Reading an Antibody Interface, One Substitution at a Time

The target is a DUF1737 domain-containing protein from Pontibacter, and the binder is an antibody Fv made of two chains, VH and VL. Every structure and outcome below is computed from modelled interfaces; nothing has been measured at the bench. Residues are numbered sequentially along each chain, not by an antibody scheme.

Target sequence: MIQAIEYDVLQYTDLQVLVSAVKTYMRNGWVPKGEVEQHKNGFSQEMERHPVTAAERKKQQSRQKSWVPWPKI

Starting design: VH: QVQLVQSGAEVKKPGSSVKVSCKASGDLSRLSEYSWVRQAPGQGLEWMGGIFLLFNFTNYAPKFQDTVTITADKSTNTVYMEMRSLRSEDTAVYYCASSNNYGEVTGGFDPWGQGTLVTVSS VL: QSALTQPASVSGSPGQSITISCTGTSSDIGGNNDVSWYQQHPGKAPKLMIFDVSKRPSGVSNRFSGSKSGNTASLTISGLQVEDEADYYCSSETFGSTLNVFGGGTKLTVL

A model of the two together, with the target as the first chain:
């Protein structure tokens, strides 16, 4: 059985905040999908994360102590 | 392995501009961000600004906001820092440094360029 | 102004342990795990020693360790060696921004 790819969308009114959130996600194994989109009310970036091995998951859990989830709009 | 190679030393007069280059080579798939950090003689490290490549997004420390422009040329894997209206107190070694936001290795600056001495004197 | 405060100098003898502190705000340190430490020998570029508060890059000796408590991050060097004599800088990327800040630096002398 193929494990599912995780999807999320980061959206913020301030591009600086979006960049910080994207960088935090990337450190936790997420990758940006497509280009950043500008809207009337801010900016958005689609993100995805692929299934990982058990060894990679253990490393990511150790790094996740530094990750703080960003509020979504 | 990524390596950053900077342009050579420069001697400038007050009021002029300087543009320092930083060329990346090696495994570039992990590069996501460059920063410029300067160090005046006998002084500490001072972050000037950086560029997040994916968004072509630049941000600067407030001190440098009006005098520094950071750009990237993705076709040559080169990042530039231009500083205008140079003063004698801008005499320093200017480093470029990268951060890798992919994978397991870093949230800090690694690797660093070799540094570029910019001397500003009449 | 998010300057990180480090002692100007510390000293130790070969074989001892020393600790260098780095104090900031909750945005810089306390609520933020994007904290790094750099070693710089004279005439050389800085070298990353610690990232994410406590993690070592490949090739960095396990004599170097990092931690934090409250708004203070710490670099500890155990089994001090003469080659550890250098300047040490902490840095952070301020929480919720893309702004980076360095500490003022600490000169480590090995006596």
């Amino acid at each position: 059985m193929i494990q599912a790819i995780e999807y999320d969308v980061l959206q913020y009114t301030d591009l600086q905040v979006l960049v910080s959130a994207v960088k935090t996600y990337m450190r936790n194994g997420w990758v940006p999908k497509g280009e950043v989109e500008q809207h009337k009310n801010g900016f958005s970036q689609e993100m995805e994360r692929h299934p990982v091995t058990a060894a990679e998951r253990k490393k990511q859990q150790s790094r996740q102590k530094s990750w703080v989830p960003w509020p979504k709009i | 392995q990524v390596q950053l190679v900077q342009s050579g030393a420069e001697v400038k007069k007050p009021g002029s501009s300087v543009k320092v280059s930083c060329k990346a080579s090696g495994d570039l798939s992990r590069l996501s961000e460059y920063s410029w950090v300067r160090q005046a003689p006998g002084q500490g490290l001072e972050w000037m600004g950086g560029i997040f490549l994916l968004f072509n997004f630049t941000n600067y420390a407030p001190k440098f906001q009006d005098t520094v422009t950071i750009t990237a040329d993705k076709s040559t894997n080169t990042v530039y820092m231009e500083m205008r209206s140079l003063r004698s107190e801008d005499t320093a070694v200017y480093y470029c440094a990268s951060s890798n936001n992919y994978g397991e290795v870093t949230g800090g600056f690694d690797p660093w360029g070799q540094g570029t001495l910019v001397t500003v004197s009449s | 102004q998010s300057a990180l405060t480090q002692p100007a100098s510390v000293s130790g003898s070969p074989g001892q342990s020393i600790t260098i502190s780095c104090t900031g705000t909750s945005s810089d340190i306390g609520g933020n795990n994007d904290v790094s430490w750099y070693q710089q020998h004279p005439g050389k570029a800085p070298k990353l020693m610690i990232f994410d508060v406590s993690k070592r890059p490949s090739g960095v000796s396990n004599r170097f360790s990092g931690s934090k408590s409250g708004n203070t991050a710490s670099l500890t060097i155990s089994g001090l060696q003469v080659e550890d004599e250098a300047d040490y800088y902490c840095s952070s990327e301020t929480f919720g921004s893309t702004l980076n800040v360095f500490g003022g630096g600490t000169k480590l002398t090995v006596l």

The starting design sits mainly on one target helix, running from about L15 to R27. This helix offers a greasy strip (L15, L18, V19, V22, M26), two basic residues (K23, R27) and some polar ones (Q16, S20). VH lays F52, F55 and F57 along the greasy strip, while L54 reaches the target's P32. VH E33 and VL E93 form salt bridges with K23, and VL D34 forms one with R27. VH N101 hydrogen-bonds to R27 and touches K23 and M26. Near the other end of the helix, VL T98 rests against V19, and the backbone of VL S97 hydrogen-bonds to S20.

The first candidate carries the VL substitution T98N. It is a better predicted binder than the starting design and becomes the current lead. T98 only touches the target's V19, whereas N98 hydrogen-bonds to S20 and to the backbone of Q16. The gain probably reflects a polar amide meeting a polar patch. Nearby, VL F95 also picks up contacts with S20 and A21.

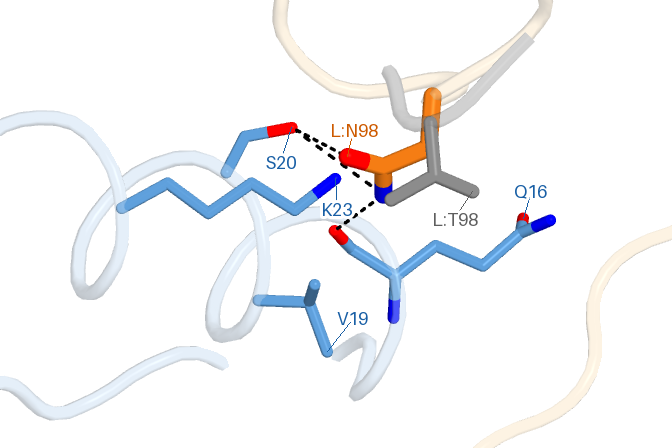
VL T98N, with the old binder laid onto the new pose; the old side chain is gray, the new one orange, and target residues Q16, V19, S20 and K23 are blue. The close-ups each come from a single predicted structure, whose polar contacts are dashed; some don't hold up in repeat predictions, and the text doesn't count them.

Next comes VH F52Y, a far poorer predicted binder than the current lead, which therefore stays. F52 lies against the target's V19, V22 and K23; Y52 keeps V19 and K23 but loses V22. The pose shifts, and VH F55 gives up L15, L18 and Q45. A likely reason is that tyrosine brings a polar hydroxyl to a greasy surface.

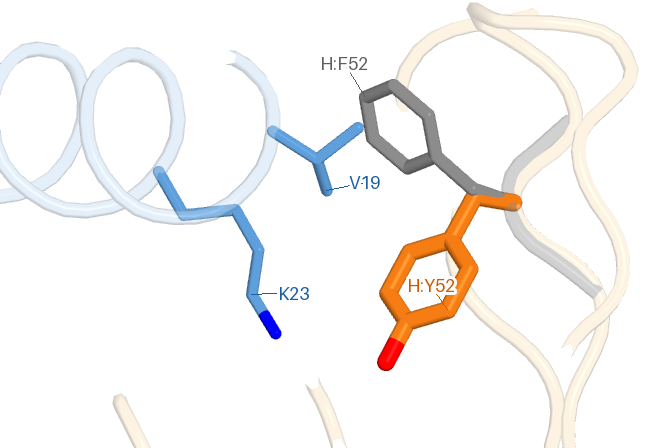
VH F52Y, with the old binder laid onto the new pose and target residues V19 and K23 drawn.

With VH G107F, the candidate is about as good a predicted binder as the current lead, so it is not carried forward. G107 has almost no contact with the target, while F107 covers M26 and R27. In exchange, VH N101 loses its hydrogen bonds to R27. The new contact and the lost bonds may roughly cancel.

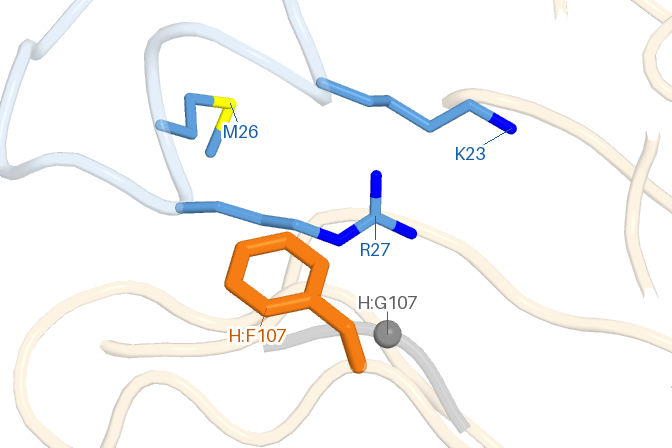
VH G107F, with the old binder laid onto the new pose and target residues K23, M26 and R27 drawn.

The candidate with VH R30Y is likewise level with the current lead as a predicted binder, and the lead stands. Neither R30 nor Y30 holds a steady contact with the target, so a small effect is what one would expect.

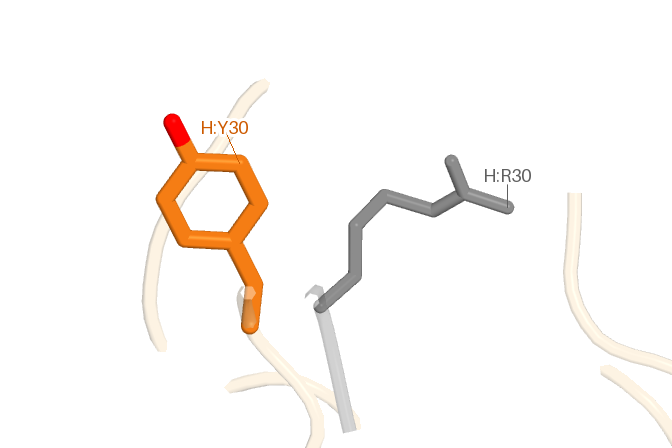
VH R30Y, with the old binder laid onto the new pose; no target residue is close enough to be drawn.

VH Y102F gives another predicted binder of about equal quality, and the current lead is kept. Y102 grazes the target's M26; F102 covers M26 and V31. The pose shifts, and N101 loses its backbone-to-backbone hydrogen bond with R27. The ring survives this substitution and only the hydroxyl goes, which suggests that the hydroxyl matters little here.

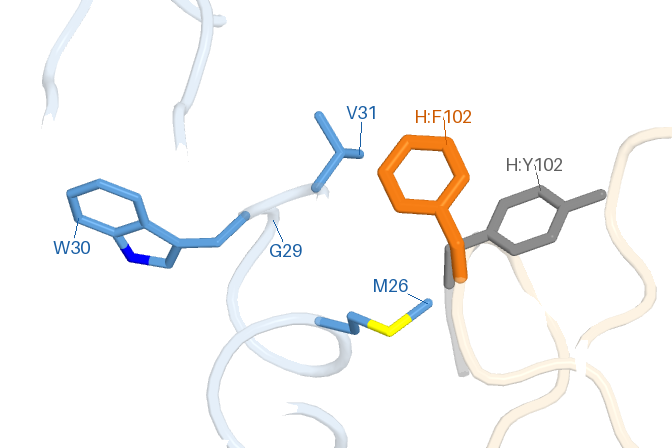
VH Y102F, with the old binder laid onto the new pose and target residues M26, G29, W30 and V31 drawn.

Two substitutions arrive together in the next candidate, VH D27Y and VL D34Y. The pair is a better predicted binder and becomes the current lead. Position 27 has no steady target contact before or after. At VL 34, the aspartate's salt bridge with the target's R27 gives way to tyrosine packing against that same residue, and VL E93 now forms a salt bridge with R27 as well. An aromatic ring can lie well against arginine, so Y34 may help, but the pair was not separated.

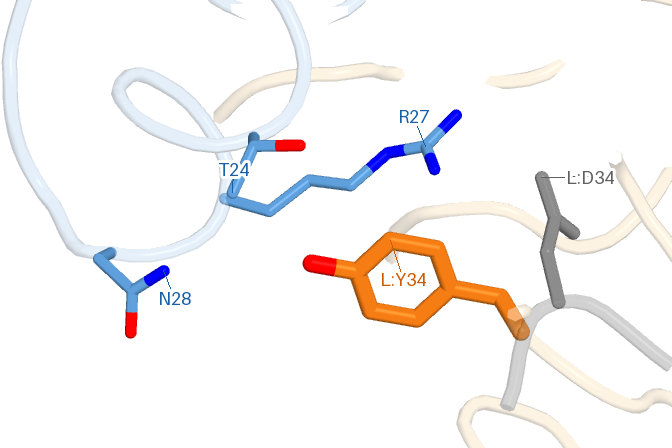
VL D34Y, with target residues T24, R27 and N28 drawn.

VH N101L/T106L with VL F95D/G96V is a poorer predicted binder than the current lead, which remains in place. L101 still covers the target's K23 and M26 but loses both hydrogen bonds to R27. L106 stays against R27, and V96 keeps its backbone hydrogen bond to S20. F95 had rested on V17, S20 and A21; D95 has only a backbone hydrogen bond to S20. Putting a charge where a greasy ring sat is a plausible cost, though four changes at once cannot be told apart.

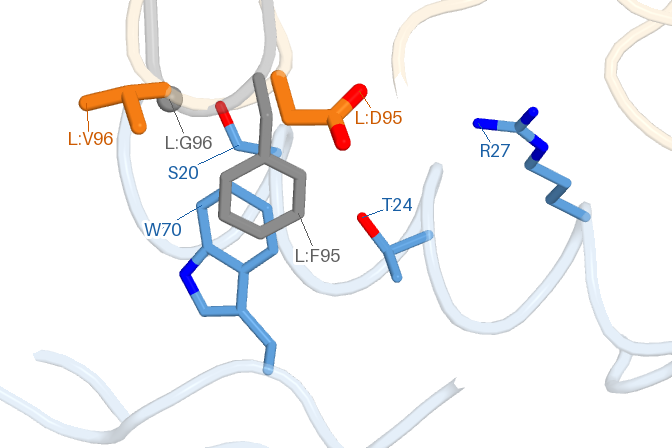
VL F95D/G96V, with the old binder laid onto the new pose and target residues S20, T24, R27 and W70 drawn.

Pairing VH G107P with VL Y34G also makes a poorer predicted binder, and the current lead holds. P107 gains contact with the target's R27, but G34 has almost none where Y34 had packed against it. VH N101 loses a hydrogen bond to R27, and Y102 leaves W30. Losing the ring at VL 34 may hurt, yet the proline could share the blame.

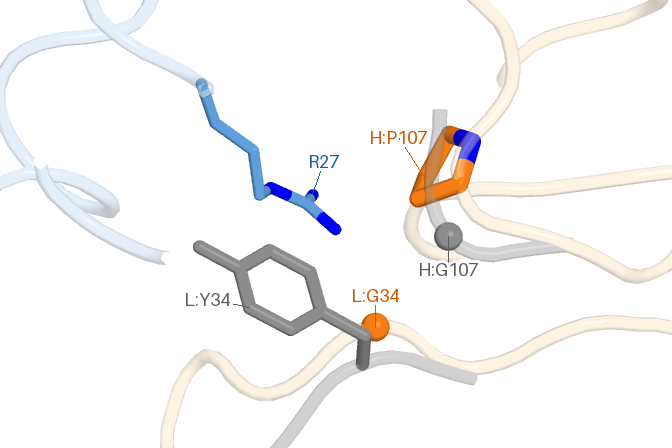
VH G107P and VL Y34G, with the old binder laid onto the new pose and target residue R27 drawn.

VH F52Y/L54I is a poorer predicted binder as well, so the current lead is unchanged. I54 keeps L54's contact with the target's P32. Y52 stays on K23 and even hydrogen-bonds to it, but gives up V19. One added polar bond does not seem to repay the lost greasy contact, although L54I may contribute.

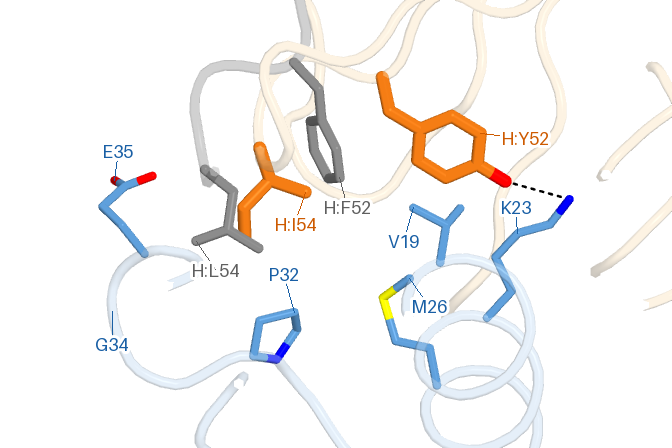
VH F52Y/L54I, with target residues V19, K23, M26, P32, G34 and E35 drawn.

When VH F52W joins N101A, the result is again a poorer predicted binder, and the current lead stays. W52 touches more of the target than F52 did, adding V22 and M26 to V19 and K23. A101 keeps only M26, losing K23 and the hydrogen bonds to R27, and VL E93 loses its salt bridge with R27. The smaller A101 may be costly, but the wider ring at 52 is not cleared either.

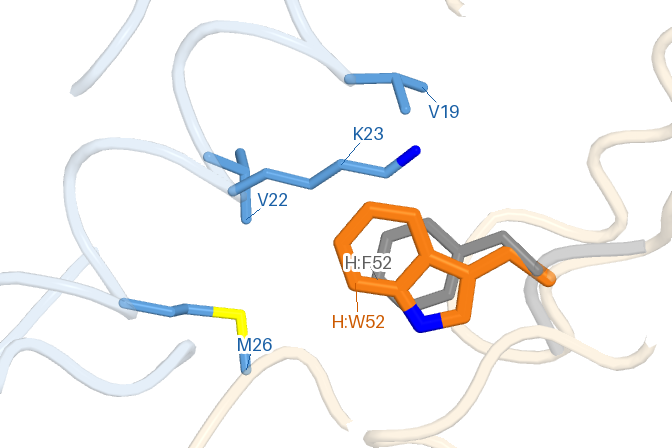
VH F52W, with the old binder laid onto the new pose and target residues V19, V22, K23 and M26 drawn.

VL G96V, tried alone, leaves the predicted binder about where it was, and the current lead is retained. V96 preserves the backbone hydrogen bond to the target's S20 and adds contact with W70. Elsewhere VH N101 loses its hydrogen bonds to R27, while VL D52 gains a salt bridge there. These exchanges may offset one another.

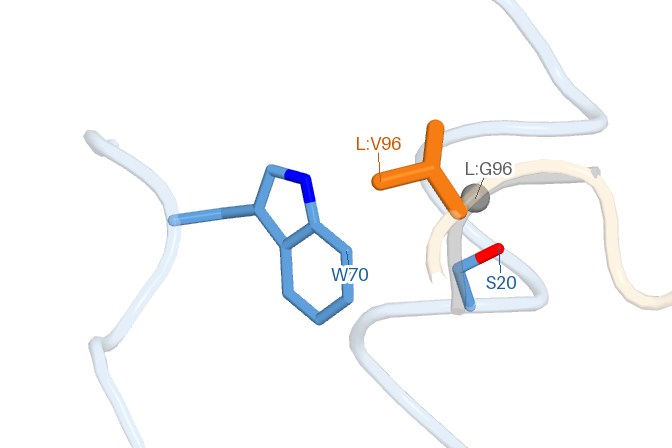
VL G96V, with the old binder laid onto the new pose and target residues S20 and W70 drawn.

VH S32D/N101L with VL N33S/S97T is a better predicted binder and takes over as the current lead. VH 32 and VL 33 have no steady target contact in either version, and T97 keeps the backbone hydrogen bond to the target's Q16. L101 retains K23, M26 and the backbone bond to R27, losing only N101's other hydrogen bond. Meanwhile VH F52 regains V22, and F55 regains L15 and L18. Leucine's greasy side chain may suit M26, but the four substitutions share the credit.

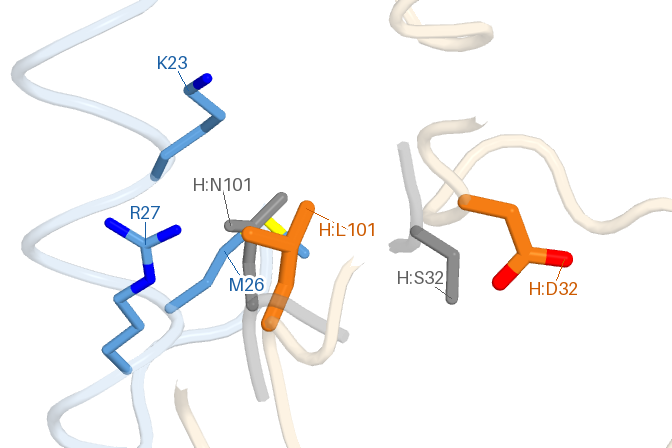
VH S32D/N101L, with the old binder laid onto the new pose and target residues K23, M26 and R27 drawn.

VH F52Y/Y102F with VL F51W/G96L is a far poorer predicted binder, and the current lead stands. Y52 hydrogen-bonds to the target's K23 but loses V22 and M26. F102 gains G29 and V31, L96 gains W70, and position 51 touches nothing steadily. The pose shifts, and VH E33 loses its salt bridge with K23. A polar group at 52 again looks unfavorable, though it is not isolated here.

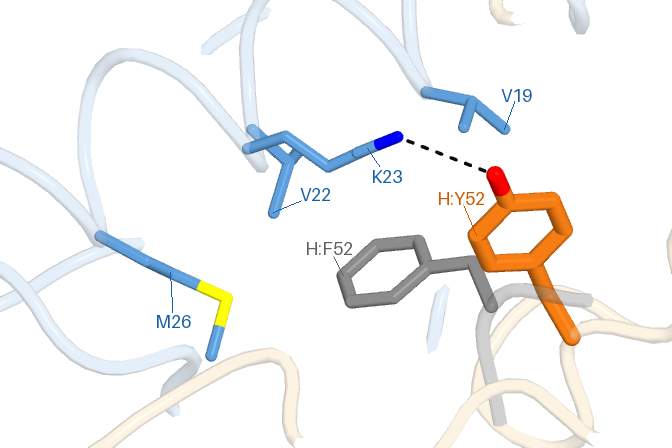
VH F52Y, with target residues V19, V22, K23 and M26 drawn.

VH E33D/T106D is a poorer predicted binder than the current lead, which is kept. D33 still forms the salt bridge with the target's K23. D106 remains against R27 but loses the backbone hydrogen bond T106 made to it, and L101's backbone bond to R27 goes too. The pose shifts, and the contacts do not say which substitution matters more.

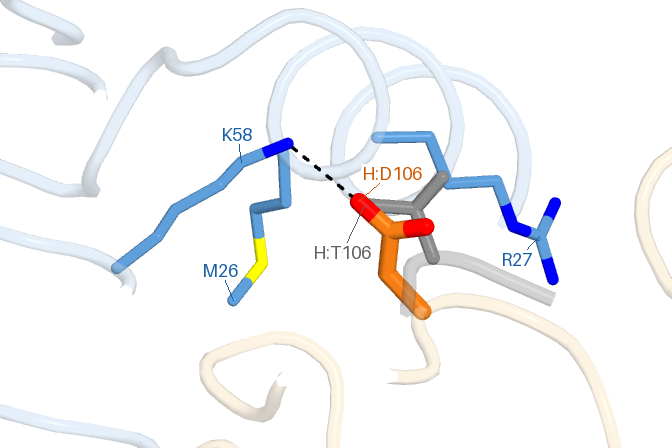
VH T106D, with the old binder laid onto the new pose and target residues M26, R27 and K58 drawn.

The single substitution VH Y102G yields a poorer predicted binder, leaving the current lead in place. Y102 packs against the target's M26; G102 hardly reaches it, and the neighboring L101 loses its backbone bond to R27. Since glycine has no side chain, the missing ring is the likely cause.

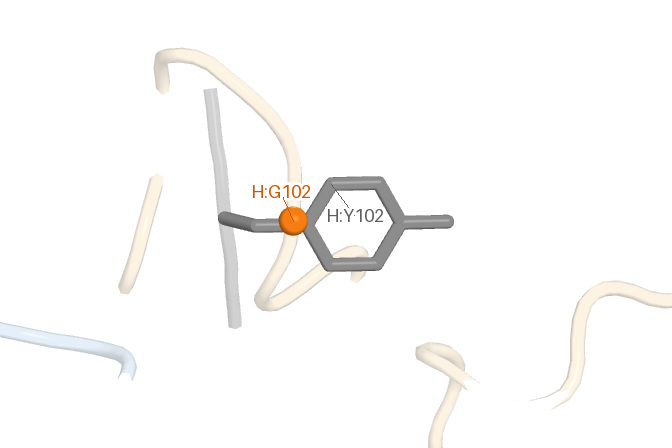
VH Y102G, with the old binder laid onto the new pose; no target residue is close enough to be drawn.

VH L31T/E33I/L54W with VL G31A is also a poorer predicted binder, so the current lead remains. T31 keeps the target's M26 but drops P32. I33 still touches K23 without the salt bridge, because isoleucine carries no charge. W54 stays on P32 and gains a hydrogen bond to Q45, and VL 31 has no steady contact. The lost charge pairing is a reasonable suspect, not a proven one.

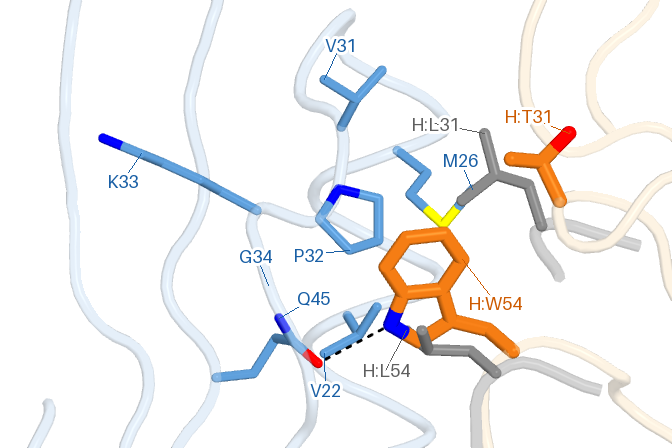
VH L31T/L54W, with target residues V22, M26, V31, P32, K33, G34 and Q45 drawn.

VH R30K/L101F with VL K55R/G96P is a far poorer predicted binder, and the current lead is not replaced. F101 keeps every contact of L101 and adds the target's R27. P96, however, loses the backbone hydrogen bond to S20, and R55 now sits near R63, a like charge. The pose shifts, and VH F52 and F55 lose V22 and L15. Repulsion at R55 may contribute, but the causes cannot be separated.

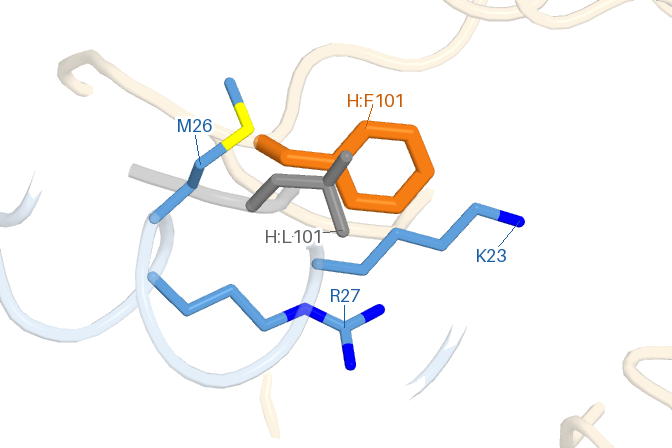
VH L101F, with target residues K23, M26 and R27 drawn.

The overall best is therefore the candidate with VH S32D/N101L and VL N33S/S97T, built on the earlier T98N and D27Y/D34Y. It is a far better predicted binder than the starting design, with moderate confidence in its modelled interface.

Final design: VH: QVQLVQSGAEVKKPGSSVKVSCKASGYLSRLDEYSWVRQAPGQGLEWMGGIFLLFNFTNYAPKFQDTVTITADKSTNTVYMEMRSLRSEDTAVYYCASSNLYGEVTGGFDPWGQGTLVTVSS VL: QSALTQPASVSGSPGQSITISCTGTSSDIGGNSYVSWYQQHPGKAPKLMIFDVSKRPSGVSNRFSGSKSGNTASLTISGLQVEDEADYYCSSETFGTNLNVFGGGTKLTVL

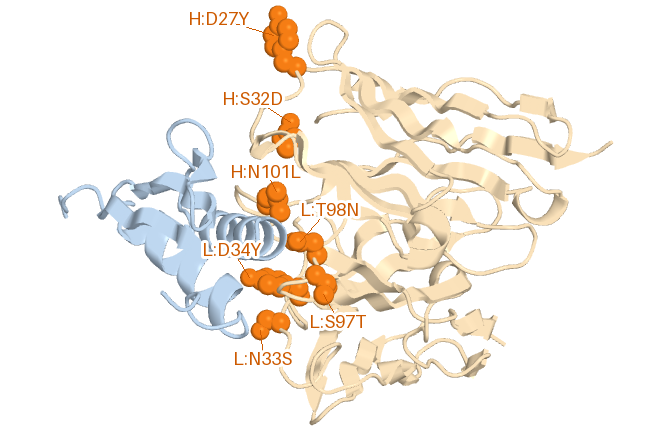
The whole final complex, with the target pale blue, the binder pale orange, and side chains that differ from the start shown as orange spheres.

What does this target want from a binder? The predictions favor a greasy VH face on the helix, with F52, F55 and F57 along L15, V19 and V22. F52 deserves the most care: tyrosine there does poorly alone and in both combinations, and tryptophan does poorly in its one pairing. At VH 102 an aromatic ring is favored, since phenylalanine matches tyrosine but glycine does not. At VH 101 leucine belongs to the best design, yet it also appears in a poorer group, so its value depends on context or remains unproven.

Around the basic residues K23 and R27, acids at VH 33 and VL 93 are a sensible match. Glutamate is the safer choice at VH 33, because the aspartate and isoleucine versions both fare worse, though always in company. An aromatic at VL 34 looks useful against R27, with the same caution. Near Q16 and S20, the predictions favor a polar side chain at VL 98, where asparagine improves on threonine by itself. VL 96 tolerates valine, while proline appears only in a far poorer group. The things to avoid are polar groups at VH 52, loss of the ring at VH 102 and, more tentatively, a charge at VL 95 or extra positive charge near R63.